Student: This site on a land-plant N6-adenine methyltransferase mixes aromatic rings with acidic and basic side chains. How does a minibinder cover the greasy parts while accommodating the charges?

The target: MAMVSKPESNTLGSPRHMFSNGFVERHDLEQYFWTIATVEKLCRALSYDPNLCCLATPSLAQAFHQLDPQQDVRLLDIDTRLSYLPGFRYWDIRNPEPLGESESFRVVVFDPPFFYIPMEQLHSAVLEVCKGDTKTKLLIGFLVREQASLLDLFKDFGLSRTKFVLEYATVKPNKWCNYALYSNVDLPGIKRIRKP

The starting binder, 91 residues long: MNLRGLPPEERHREQRRLIRAGQIVFFRRAPGLAPEARRNIRELMRELREADDPDQQRRIINEIEFVAYTFPDEAEAELLRFVEYAREAVA

Tutor: We can compare each variant with the reference, meaning the best design so far. All the structures and binding verdicts here are computed predictions, not measurements.

Student: Binder R59, on helix 3, lies against target F115 and P118 and hydrogen-bonds to the F115 backbone. Would R59V bind less well than the start?

Tutor: Yes, far less well in the prediction, which gives no reliable docking arrangement. Valine probably costs reach as well as that side-chain hydrogen bond.

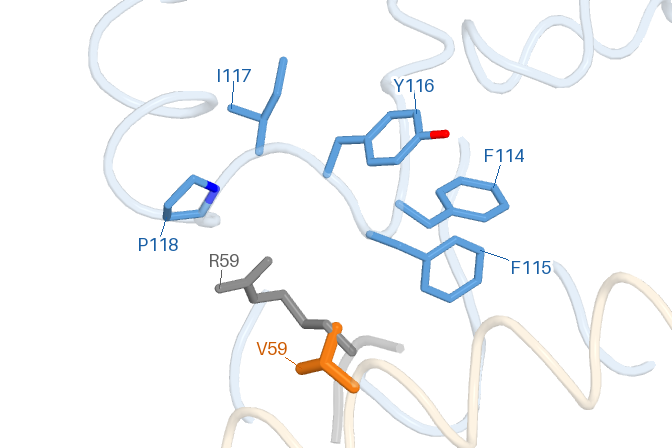
R59V near target F115 and P118, with the old side chain gray, the new one orange and target residues blue. The close-ups each come from a single predicted structure, whose polar contacts are dashed; some don't hold up in repeat predictions, and the text doesn't count them.

Student: Binder E63 touches target F115 near E30. Binder Y69 meets target K175, N178 and Y179 and bonds backbone to backbone with K172, while binder E76 salt-bridges K172 and K175. What is E63M/Y69G/E76H likely to do to binding?

Tutor: Likely diminish it greatly. The binder has no dependable placement. Losing the tyrosine ring and the acidic partner of those lysines could both hurt, but their effects can't be separated.

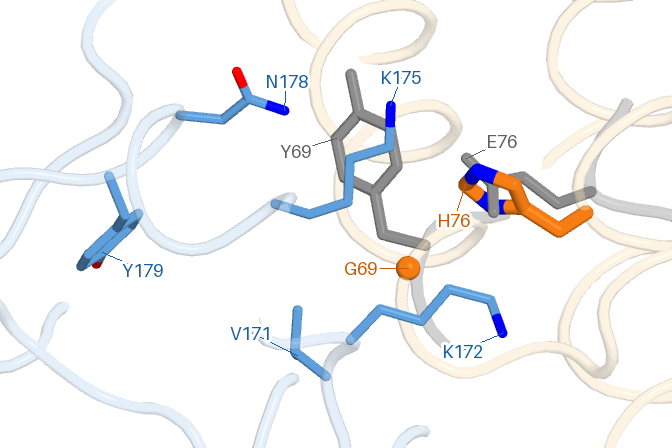
Y69G and E76H near target K172, K175, N178 and Y179.

Student: Binder F66 contacts target Y32, F115, V171 and Y179. Is changing it along with E63, as E63H/F66K, worth synthesizing for tighter binding?

Tutor: Likely so: predicted binding improves, and this becomes the reference. H63 hydrogen-bonds to target Y32 and touches F115 and Y116, while K66 retains the aromatic neighbors. Removing a negative charge beside target E30 plausibly helps, though neither edit is tested alone.

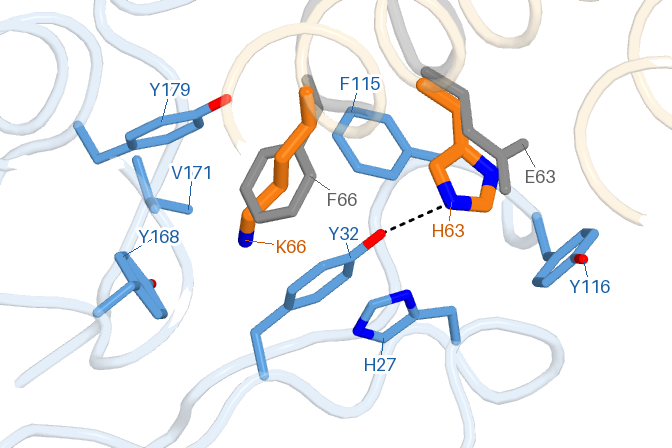
E63H and F66K among target Y32, F115, Y116 and Y179.

Student: Binder E47 grazes target Y116, R59 holds the target's F115 backbone, and F71 bonds through its own backbone to target K172. How does E47Y/R59F/F71L look?

Tutor: Promising: modelled binding improves, and all three edits carry forward. Y47 rests on target F115, F59 nestles against F114, M119 and E146, and L71 keeps the backbone bond. Binder N62 and K66 let go of F115, while L44 picks it up. Broader hydrophobic coverage may explain the joint gain.

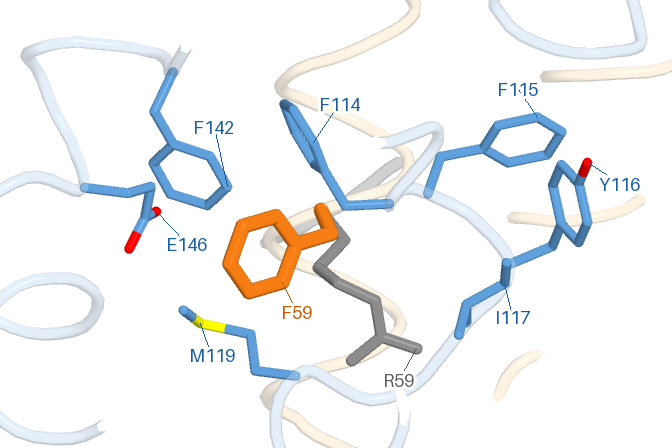
R59F near target F114, F115, M119 and E146.

Student: Binder Y69 now sits against target V171, K175, N178 and Y179, still bonded to K172. Is binding impaired by Y69I?

Tutor: Yes, severely, according to the prediction, and no trustworthy complex emerges. This single edit shows that the side chain matters even though the hydrogen bond uses the backbone. Isoleucine, branched close to the backbone, probably fits badly where the flat ring lies.

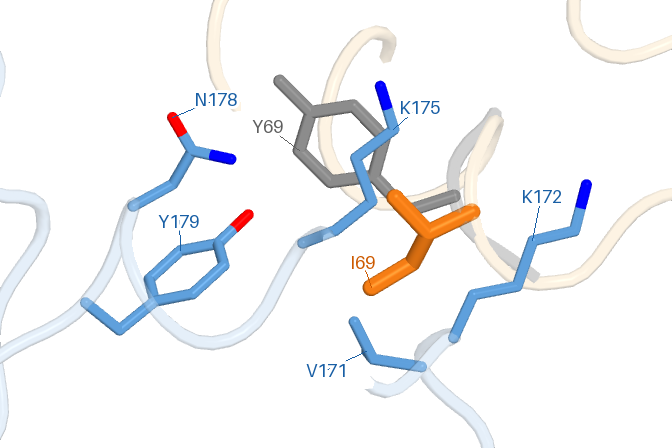
Y69I overlaid on the reference pose, near target V171, K175, N178 and Y179.

Student: Binder L44 touches target F115. Binder H63 hydrogen-bonds to target Y32 and the H27 backbone, and binder R87 sits against the like-charged target R145. Is L44M/H63M/R87P worth it?

Tutor: Not for binding; little change is expected, so the reference stays. M44 reaches target H27, M63 lies against E30 and F115, and P87 has no lasting contact. Lost hydrogen bonds might be offset by reduced repulsion and a new bond from binder N62 to R145.

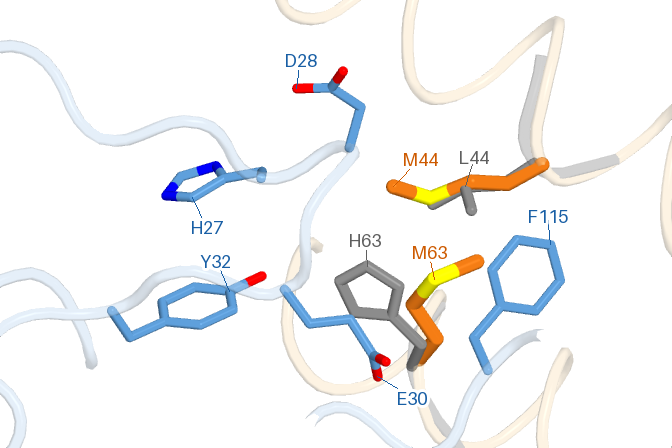
L44M and H63M near target H27, E30, Y32 and F115.

Student: Back to binder L44, on helix 2 beside target F115. Would L44F alone bind less well than the reference?

Tutor: No, it is predicted to bind better, and it becomes the reference. F44 spans target D28 and F115, and binder F59 gains contact with target F142. The larger ring seems to fill space that leucine leaves open.

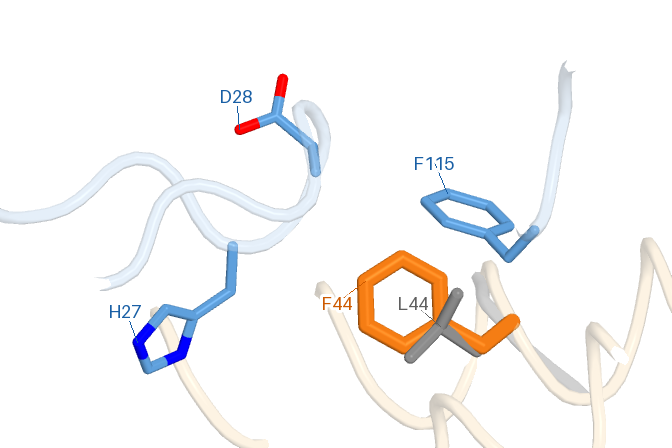
L44F near target H27, D28 and F115.

Student: Binder I60 only brushes target F115, while K66 runs along target Y32, Y168, V171 and Y179. What is I60N/K66V likely to do?

Tutor: Likely weaken binding. N60 meets target Y116, and V66 trades Y168 and V171 for F115. Binder F44 and Y47 lose F115, and F59 loses target F114. Valine may be too short for the tyrosine cluster, though either edit could cause the rearrangement.

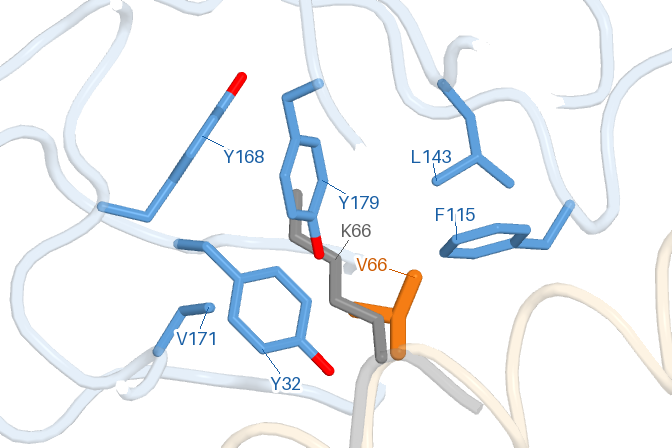
K66V among target Y32, F115, Y168, V171 and Y179.

Student: Binder V67 skims target Y32. With K66 in that cluster and R87 beside target R145, is K66W/V67F/R87Q worth making for tighter binding?

Tutor: Probably not; computed binding looks about the same, so none of it carries forward. W66 keeps lysine's partners and adds target F115, F67 reaches H27, and Q87 makes no steady contact. However, binder F44 and Y47 again lose F115, so the added bulk may simply redistribute the packing.

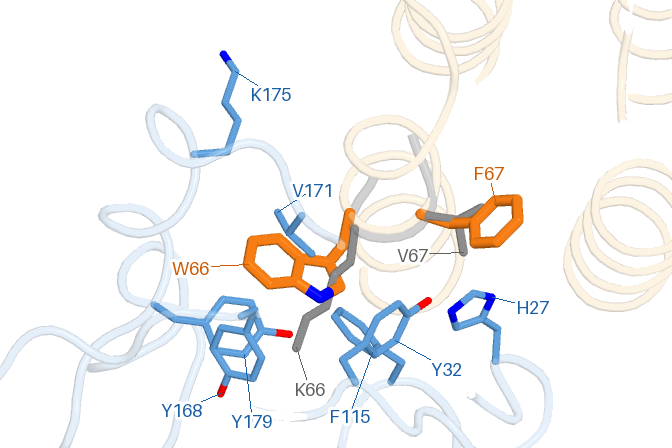
K66W and V67F near target H27, Y32, F115 and Y179.

Student: In the reference, binder E65 has only glancing contact with target R145, and E76 salt-bridges target K172. How does E65W/E76Q look?

Tutor: Very poor; predicted binding deteriorates sharply, leaving the binder's position uncertain. Both edits remove acids near positive target residues, which probably spoils the charge match. Tryptophan might also crowd the surface.

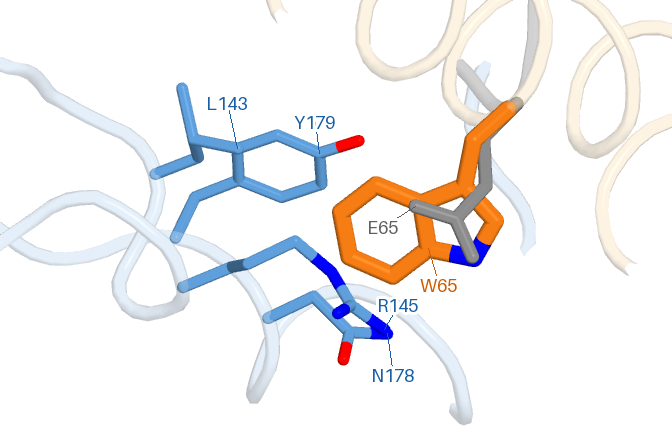
E65W overlaid on the reference pose, near target L143, R145, N178 and Y179.

Student: Binder F59 contacts target F114, M119, F142 and E146, and Y69 still occupies the patch around target Y179. Is F59V/Y69E worth trying?

Tutor: Probably not; binding is predicted to fall. V59 reaches only target F115. E69 keeps the K172 backbone bond and hydrogen-bonds to N178 and Y179, but loses V171. Reduced aromatic packing is the likely cost. Those polar bonds might explain why the drop is milder than with Y69I.

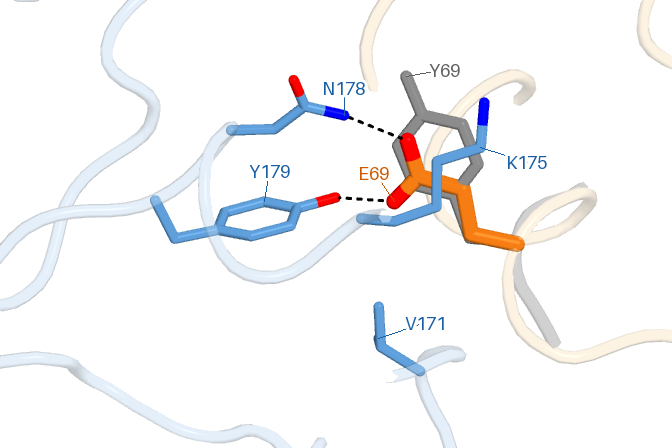
Y69E near target V171, K175, N178 and Y179.

Student: Binder R58 salt-bridges target E146, V67 lies at the edge of target Y32, and T70 fits among target H27, Y32, T170 and V171. Is binding impaired by R58H/V67D/T70F?

Tutor: Yes, the predicted loss is large, with no credible complex to inspect. Histidine probably gives up the salt bridge, aspartate brings charge to a hydrophobic position, and phenylalanine may overfill threonine's niche. Any of these could dominate.

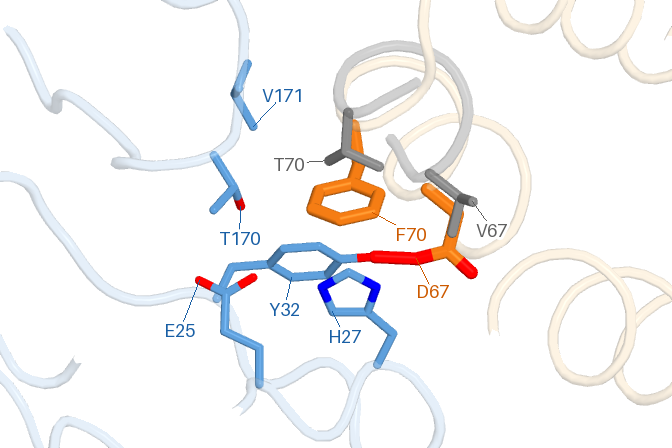
V67D and T70F near target H27, Y32, T170 and V171.

Student: Binder F44 covers target D28 and F115, H63 bonds to target H27 and Y32, and L71 makes the backbone bond to target K172. Would F44D/H63F/L71P bind less well?

Tutor: Yes, it is expected to bind far less well, and its contacts can't be reliably assigned. Aspartate could repel D28, phenylalanine cannot make histidine's hydrogen bonds, and proline may distort the binder's loop.

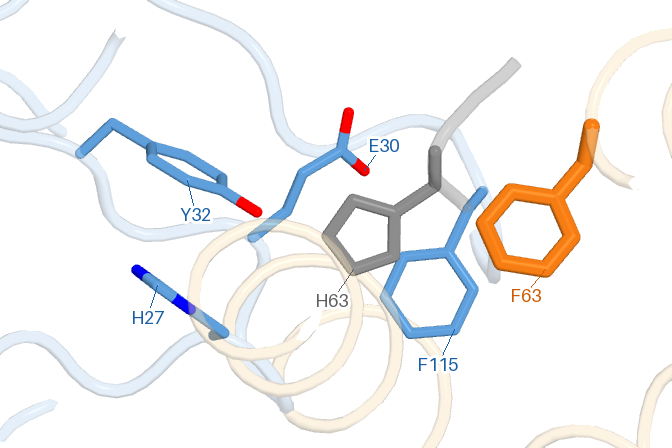
H63F overlaid on the reference pose, near target H27, E30, Y32 and F115.

Student: With binder R58 paired to target E146 and I60 just reaching target F115, what is R58K/I60A likely to do?

Tutor: Likely very little, so the reference stands. K58 preserves the salt bridge and A60 settles against F115, although binder H63 loses its bond to target H27. Either positive side chain appears to serve at 58, and isoleucine's bulk at 60 seems dispensable.

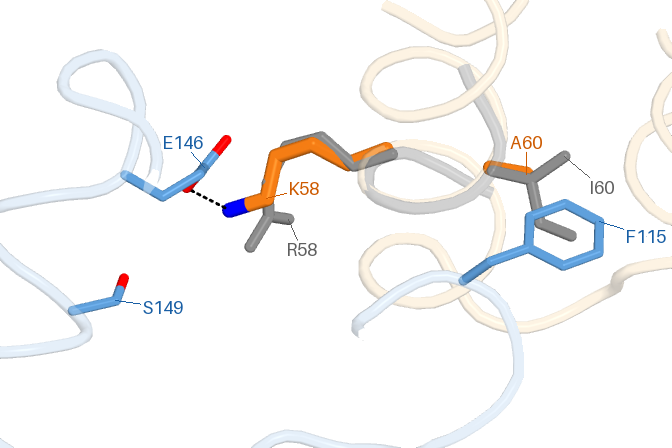
R58K and I60A near target F115, E146 and S149.

Student: Binder I60 and A68 lightly touch target F115 and K172, respectively, while H63 sits among target H27, E30, Y32 and F115. Is I60V/H63N/A68I worth synthesizing?

Tutor: No, it is predicted to bind much worse, without a convincing bound arrangement. Asparagine may be too short to replace histidine's packing, or isoleucine may crowd K172. The contacts don't settle which.

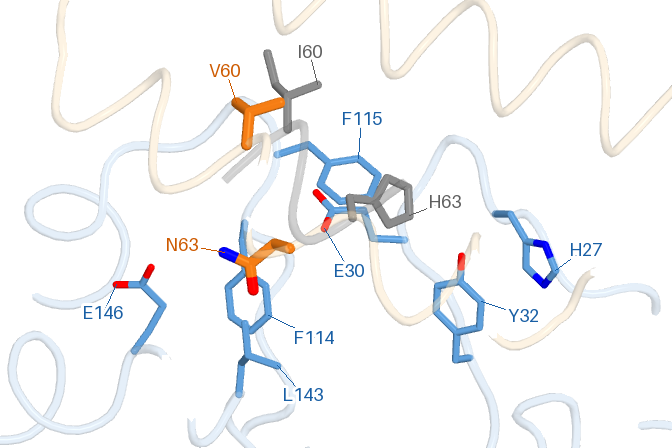
I60V and H63N near target H27, E30, Y32 and F115.

Student: Which design ranks highest overall?

Tutor: The one carrying L44F/E47Y/R59F/E63H/F66K/F71L. It is predicted to bind far better than the start, with a confidently modelled interface.

Its sequence: MNLRGLPPEERHREQRRLIRAGQIVFFRRAPGLAPEARRNIREFMRYLREADDPDQQRFIINHIEKVAYTLPDEAEAELLRFVEYAREAVA

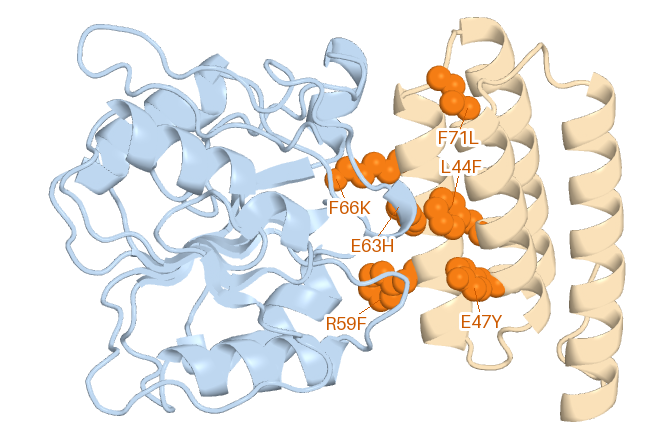
The whole final complex, with the target pale blue, the binder pale orange and side chains that differ from the start as orange spheres.

Student: So what does this target want from a binder?

Tutor: The predictions favor aromatic rings at binder positions 44, 47 and 59, covering target F115 and the neighboring F114, M119 and F142. Of these, only the benefit of F44 is isolated.

Along helix 3, they favor histidine over an acid at 63, beside target E30, and a long side chain such as lysine at 66, among the target's tyrosines. They also favor keeping binder Y69 and probably the compact T70, with the backbones of 69 and 71 bonded to target K172. Around that core, binder N62 and a positive residue at 58 engage target E146, while binder D73 and E76 pair with K172.

They argue most directly against valine at 59 and isoleucine at 69. Combined edits also suggest avoiding an acid at 44, bulk at 70, proline at 71 and loss of the negative charge at 76.